# Fitting a Nanobody to TonB

How can a binder cover small patches of hydrocarbon without stranding the polar groups beside them? Our site, on TonB from Catalinimonas alkaloidigena, consists mostly of loops in which nonpolar side chains, charges and backbone groups are mixed together. Burying the nonpolar atoms can favor binding, but any polar group that loses its water needs a new partner.

The target sequence: MPEPVGGKAAFGNYLSKTLTYPKLARKEKIQGRVFVEFIVEKDGSLTNARIVKGIGGGCDEEALKAINASSPWIPGKHEGTLTRVRMIIPITFTL

The starting nanobody: QVQLQESGGGLVQPGGSLRLSCAASGTIVSSSNLGWYRQAPGKERELVASILSSGVIYYAESVEGRFTISRDNVKNTLYLQMNSLKPEDTAMYYCRDNTRNSWGQGTQVTVSS

Here is the predicted structure of the unmutated complex.
Amino acid sequence: MPEPVGGKAAFGNYLSKTLTYPKLARKEKIQGRVFVEFIVEKDGSLTNARIVKGIGGGCDEEALKAINASSPWIPGKHEGTLTRVRMIIPITFTL
Amino acid sequence: QVQLQESGGGLVQPGGSLRLSCAASGTIVSSSNLGWYRQAPGKERELVASILSSGVIYYAESVEGRFTISRDNVKNTLYLQMNSLKPEDTAMYYCRDNTRNSWGQGTQVTVSS
């Protein structure tokens, strides 16, 4: 399975530094998980990022931006061969 | 506007060394996830090495122990030191600012006896 470079801990730290709680979402007290789908290509680049389940208030756009800016990922392998892998990753917004 | 310019490619014999440079403008290399990629004729582009803004480094298995990625924040430049070069390393090498999804034009590395 693909992994972010540096592993889950480095990715969590990256998110905490990168995500900005949107003003509208904070004012409206919108919280929850935004599910972002994307493909990790054989070269570790990310393509076709989209929101499959959002919470609105600008959070969806922030999650999309953060995922795209997290490139590169370590590519997936199937039986020793690099392969394209579709991922769905939750991005959590909590006040 | 991010601009990336690679240099340092060339023709080298097997076992030789080259250092690639990628001069950046419109971005700050210390704030970006950066990578070196290569594409040989008729092959798919592959990630060779990356250095994240955090300083975390990744190497593809095919180059680990032979290649070293680094950056100079004063010169705003990304480097790839390539030692013990093999004919299999022949490719066009590209630097990329992954954070801003910007590519350089590429520099050719040819390893041939």

Structures and outcomes here are all computed, so the effect of each change is a prediction, never a measurement. Residues are numbered sequentially along each chain, without an antibody scheme, and the CDRs are the nanobody's variable loops. Every step alters the binder and is compared with the current lead, the best design so far.

## Step 1: Tyr58Phe + Asn98Asp

How does Tyr58Phe + Asn98Asp affect predicted binding?

Result: Negatively. The substitutions remove a hydroxyl from CDR2 and add a negative charge to CDR3. Neither the starting design nor this variant has a reliable placement on the target, so contacts cannot explain the decline.

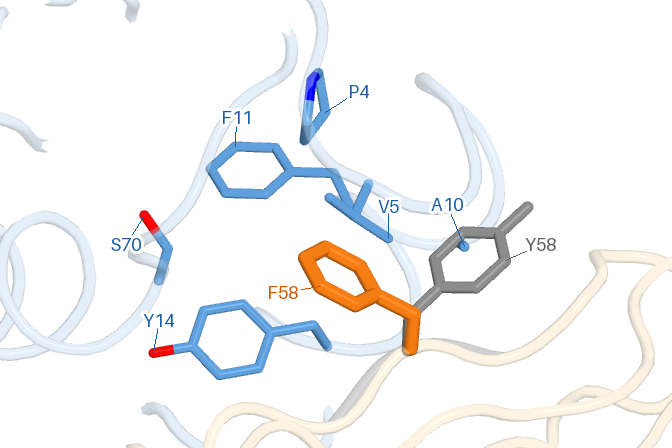
Tyr58Phe near target Val5, Phe11 and Tyr14, with the old binder laid onto the new pose (old side chain gray, new orange, target residues blue). These views use one predicted model apiece and draw its polar contacts as dashes; some don't hold up in repeat predictions, and the text doesn't count them.

## Step 2: Asn33Glu + Thr99Gln

Is Asn33Glu + Thr99Gln a gain, a loss or neutral for predicted binding?

Result: A loss. A longer, charged side chain enters CDR1 and a longer amide enters CDR3. The binding position remains uncertain, and we cannot single out either change.

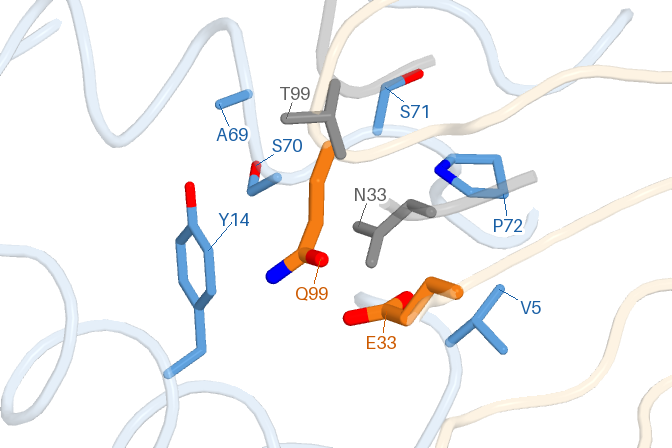
Asn33Glu + Thr99Gln, with target Val5, Tyr14 and Ala69 through Pro72.

## Step 3: Asn33Ser + Asn98Phe

Would Asn33Ser + Asn98Phe be expected to bind better or worse than the current lead?

Result: Worse. One amide shrinks to a hydroxyl and another becomes an aromatic ring, still without a credible docking arrangement. The starting design remains the lead.

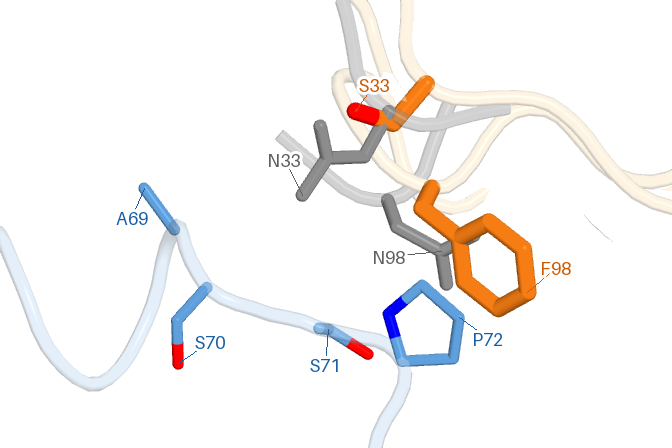
Asn33Ser + Asn98Phe, with target Ala69 through Pro72.

## Step 4: Leu52Met

What does Leu52Met do to predicted binding?

Result: It improves it. A defined pose emerges, with Met52 in CDR2 resting against target Val5 and Pro72. Methionine is nonpolar like leucine, but unbranched and more flexible, which may let it follow the contours of these small side chains. Met52 is carried forward in the new lead.

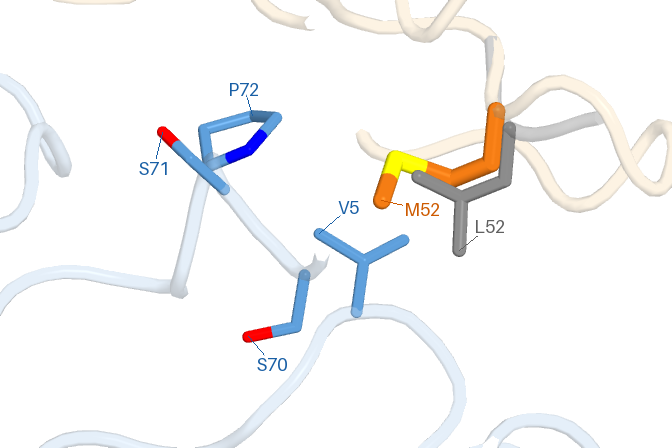
Leu52Met, with target Val5, Ser70, Ser71 and Pro72.

## Step 5: Arg96Leu + Asn98Ser

Should we label Arg96Leu + Asn98Ser a predicted gain, a loss or neutral?

Result: A large loss. In the lead's CDR3, Arg96 grazes target Ser45, while Asn98 lies against target Ser71 and Pro72. With the charge removed from one and the other shortened, the pose is no longer dependable. Either substitution could be responsible.

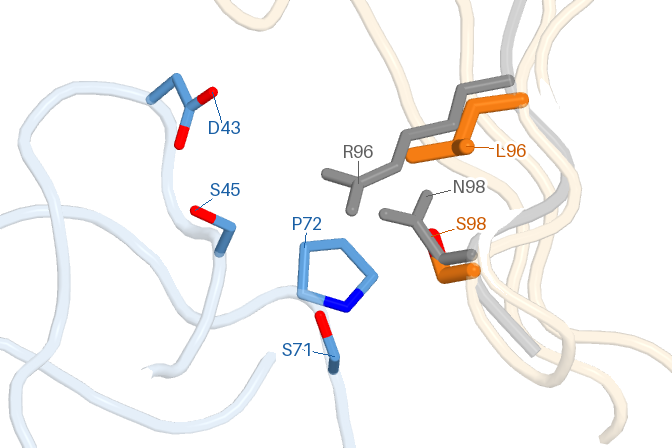
Arg96Leu + Asn98Ser, with target Asp43, Ser45, Ser71 and Pro72.

## Step 6: Arg96Lys + Asn98Met

Is Arg96Lys + Asn98Met predicted to bind better or worse than the current lead?

Result: Far worse. Lysine keeps the positive charge and methionine offers target Pro72 a nonpolar partner, yet the pose becomes uncertain again. Charge alone does not rescue this pair, though we cannot separate the loss of arginine's flat guanidinium group from the change at 98.

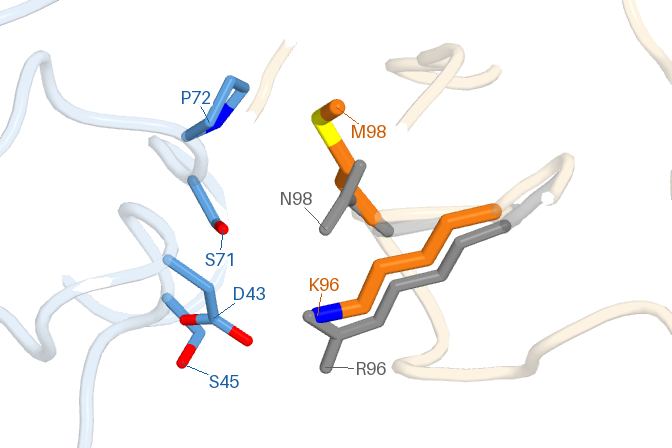
Arg96Lys + Asn98Met, with target Asp43, Ser45, Ser71 and Pro72.

## Step 7: Ser50Gly + Arg96Trp

How is predicted binding affected by Ser50Gly + Arg96Trp?

Result: Very negatively. Ser50 in CDR2 only brushes target Val5 and Pro72, and Arg96 makes similarly light contact with target Ser45. Deleting one side chain and putting a bulky ring in place of the other leaves no trustworthy pose. Such slight contacts hardly explain so large a drop.

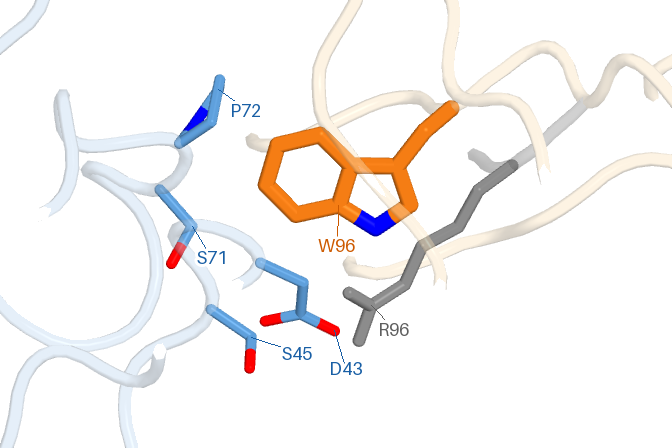
Arg96Trp, with target Asp43, Ser45, Ser71 and Pro72.

## Step 8: Asn33Met + Tyr58Val

Does Asn33Met + Tyr58Val count as a gain, a loss or neutral for modelled binding?

Result: A large loss. The lead's Asn33 hydrogen-bonds to the backbone of target Ala69 and Ser71, and its Tyr58 covers target Val5 and Ile74. Methionine cannot reproduce the amide's bonding, and valine has much less reach than a ring. Either could explain why the variant has no settled position.

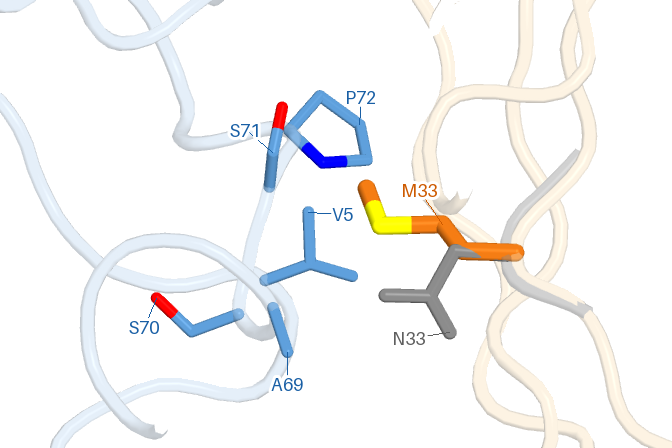
Asn33Met, with target Val5 and Ala69 through Pro72, the variant laid onto the earlier design's pose.

## Step 9: Asn33Met + Ser50Tyr

Would we expect Asn33Met + Ser50Tyr to bind better or worse than the current lead?

Result: Much worse, and the placement becomes unreliable. Binder position 33 again gives up the amide that bonds to the target backbone. That shared change is suggestive, but tyrosine could also crowd target Val5 and Pro72, which the small Ser50 already reaches.

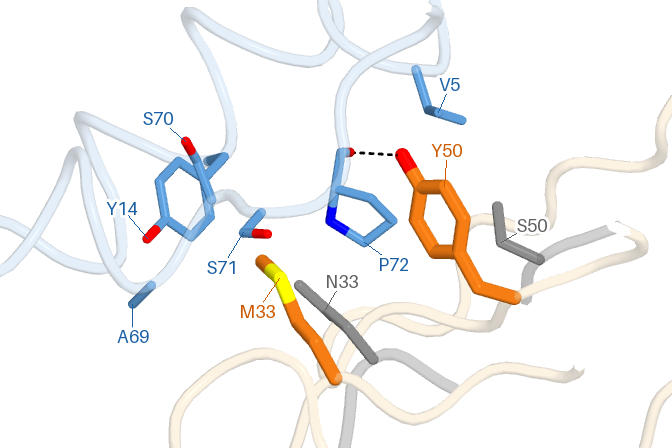
Asn33Met + Ser50Tyr, with target Val5, Tyr14 and Ala69 through Pro72.

## Step 10: Val56Met

How does predicted binding respond to Val56Met?

Result: It hardly changes. Val56 in CDR2 sits against target Val5, whereas the longer methionine meets the neighboring Gly6. One modest contact seems to be traded for another, and the lead keeps its valine.

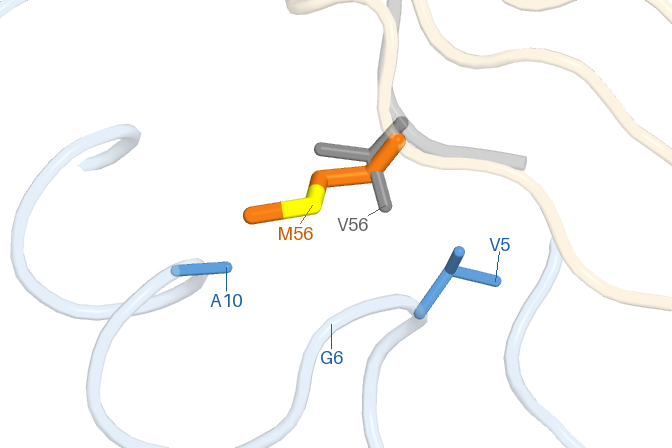
Val56Met, with target Val5, Gly6 and Ala10.

## Step 11: Asn33Ser + Val56Asn

Which label fits Asn33Ser + Val56Asn: predicted gain, loss or neutral?

Result: A large loss, with no convincing pose. Serine can form hydrogen bonds, but may be too short to bridge target Ala69 and Ser71 as Asn33 does. Asn56 also puts a polar group where valine met target Val5, so the cause remains ambiguous.

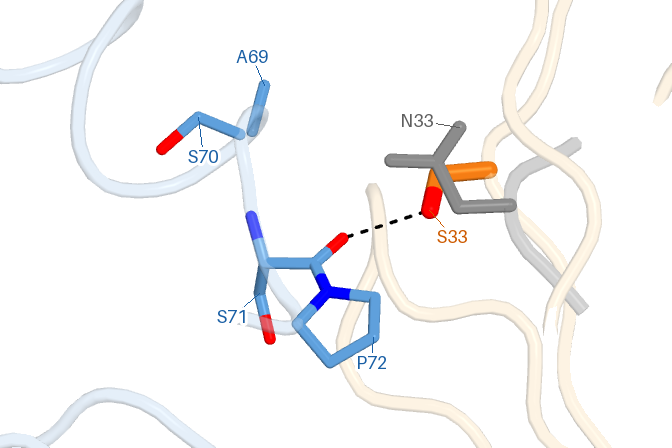
Asn33Ser, with target Ala69 through Pro72.

## Step 12: Tyr58His + Asn98Phe

Should Tyr58His + Asn98Phe bind better or worse than the current lead, by prediction?

Result: Better. His58 keeps tyrosine's contacts with target Val5 and Ile74, and Phe98 keeps asparagine's with target Ser71 and Pro72. Elsewhere, binder Tyr37 gains a hydrogen bond to the backbone of target Asp43, and binder Arg96 gains one to target Ser45.

Aromatic faces often pack well against proline, so Phe98 may help seat the binder, but the credit belongs to the pair. Both are carried forward. Notice that Asn98Phe also appears in the unsuccessful step 3, where Asn33 is replaced and Met52 is absent.

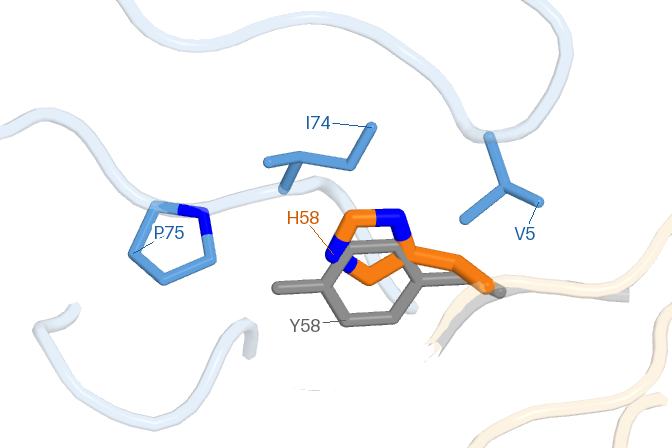
Tyr58His, with target Val5, Ile74 and Pro75.

## Step 13: Phe98Asp

What is the predicted effect of Phe98Asp on binding?

Result: Strongly negative. Aspartate still touches target Ser71 and Pro72, but the hydrogen bonds just gained by binder Tyr37 and Arg96 disappear. A small carboxylate is probably a poor cover for proline's hydrocarbon ring, and it is costly to strip of water. Touching the same residues does not guarantee the same fit.

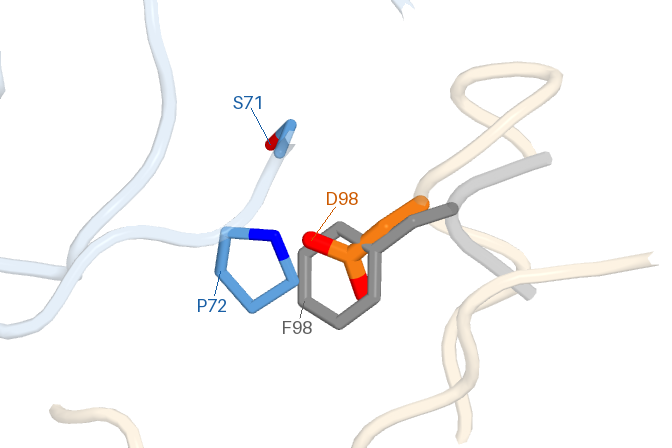
Phe98Asp, with target Ser71 and Pro72.

## Step 14: Ser50Val + Val56Ser

For predicted binding, is Ser50Val + Val56Ser a gain, a loss or neutral?

Result: A gain. Val50 packs against target Pro72, which serine only brushed, and Ser56 retains the contact with target Val5. Several interactions lapse: binder Arg45's salt bridge with target Asp43, binder Leu47's contact with target Pro72, and binder Arg96's hydrogen bond to target Ser45.

Closer nonpolar packing on the proline may outweigh these losses, although neither substitution is tested alone. Both join the lead.

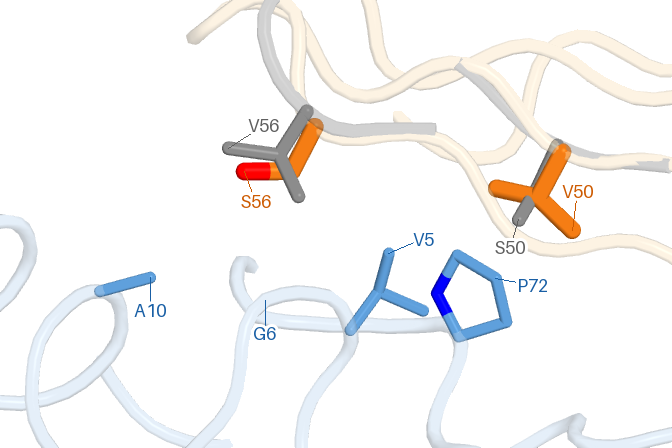
Ser50Val + Val56Ser, with target Val5, Gly6, Ala10 and Pro72.

## Step 15: Val50Leu + Phe98Tyr

Would Val50Leu + Phe98Tyr be predicted to bind better or worse than the current lead?

Result: Worse. Both residues keep their contacts, and Tyr98 adds a hydrogen bond to the backbone of target Asp43 along with packing on target Ser45. Binder Arg96 even forms a salt bridge with that aspartate. However, binder His58 loses touch with target Val5. The larger side chains may shift the fit around target Pro72, and the extra polar contacts do not save the variant.

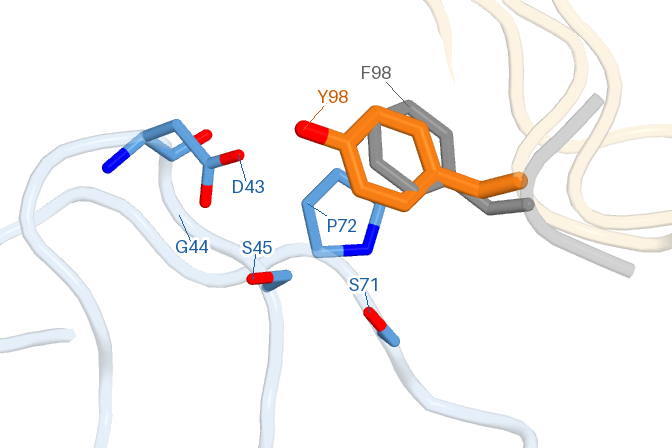
Phe98Tyr, with target Asp43, Gly44, Ser45, Ser71 and Pro72.

## Step 16: Arg96Asn

How does Arg96Asn affect modelled binding?

Result: Very negatively. Arg96 only skims target Asp43 and Ser45, and the shorter, neutral asparagine holds no persistent contact. Binder Arg45 regains its salt bridge with target Asp43, without making up the difference.

The contacts alone do not account for the size of this drop. Arginine may supply a favorable charge near the aspartate or support the shape of CDR3. Since the pair containing lysine also fares badly, its geometry may matter too.

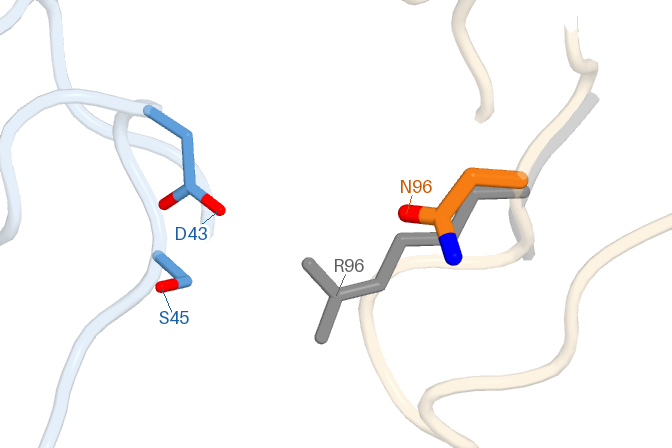
Arg96Asn, with target Asp43 and Ser45.

## Step 17: Phe98Leu

Do we label Phe98Leu a predicted gain, a loss or neutral?

Result: A large loss. Leucine stays on target Pro72 but no longer reaches target Ser71, while binder Val50 picks up a contact with target Val5. Being nonpolar is apparently insufficient here. A broad, flat ring probably covers the serine and proline together better than a branched chain can.

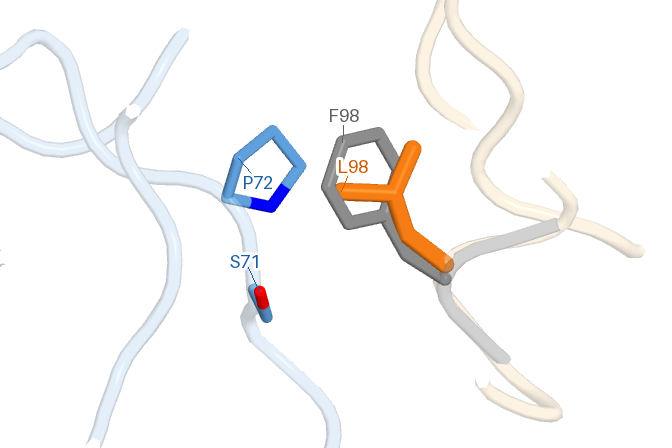
Phe98Leu, with target Ser71 and Pro72.

## Step 18: Asn33Tyr

Is Asn33Tyr expected to bind better or worse than the current lead?

Result: Far worse. The well-defined pose is lost, and this time the change at 33 stands alone. Tyrosine's hydroxyl sits at the end of a bulky ring, probably unable to meet the backbone of target Ala69 and Ser71 as the compact amide does. That reading also fits the earlier pairs containing glutamate, serine or methionine here.

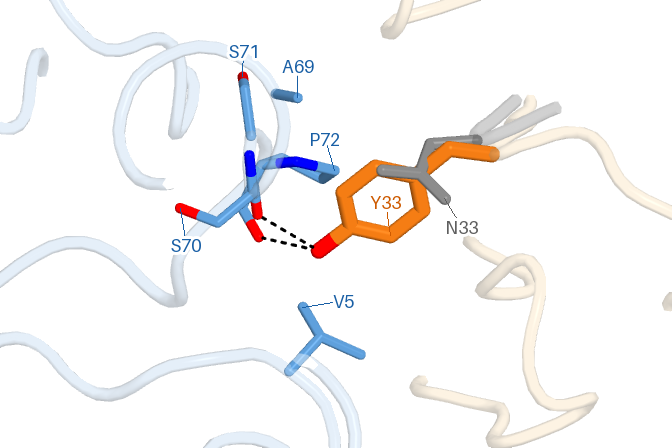
Asn33Tyr, with target Val5 and Ala69 through Pro72.

## What this target wants from a binder

The best design overall comes from step 14 and carries Ser50Val + Leu52Met + Val56Ser + Tyr58His + Asn98Phe. Its interface is modelled with confidence, and its predicted binding is far better than that of the start.

The final sequence: QVQLQESGGGLVQPGGSLRLSCAASGTIVSSSNLGWYRQAPGKERELVAVIMSSGSIHYAESVEGRFTISRDNVKNTLYLQMNSLKPEDTAMYYCRDFTRNSWGQGTQVTVSS

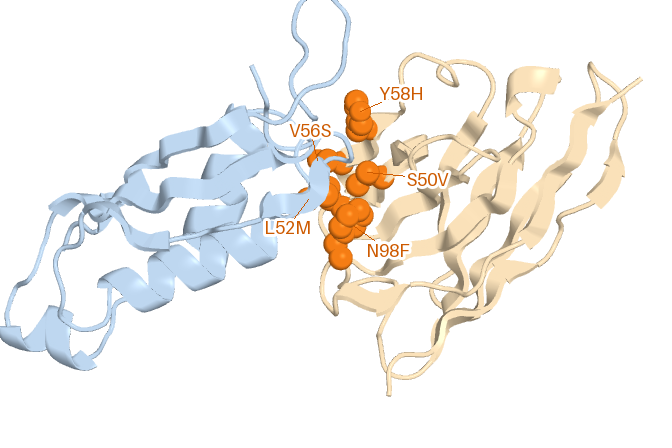
The whole final complex, with the target pale blue, the binder pale orange and the side chains that differ from the start as orange spheres.

The predictions favor close nonpolar cover of target Pro72, supplied by a compact Val50, a flexible Met52 and an aromatic Phe98. Met52 also reaches target Val5, as do Ser56 and His58, whose ring extends to target Ile74. Binder position 56 appears fairly tolerant, and the preferences at 50 and 58 rest on paired substitutions.

Among polar residues, the predictions favor the short amide of Asn33 against the backbone of target Ala69 and Ser71, and arginine at 96 despite its light contacts. The binder's framework contributes too, though no substitution tests it. Tyr37 hydrogen-bonds to the backbone of target Asp43, Leu47 packs against that residue, and Glu44 and Glu61 form salt bridges with target Lys42 and Lys77, respectively.

What should we avoid? The predictions argue against replacing Asn33 or Arg96, exchanging the ring at 98 for a carboxylate or a branched chain, and enlarging 50 and 98 together, even when doing so adds polar contacts.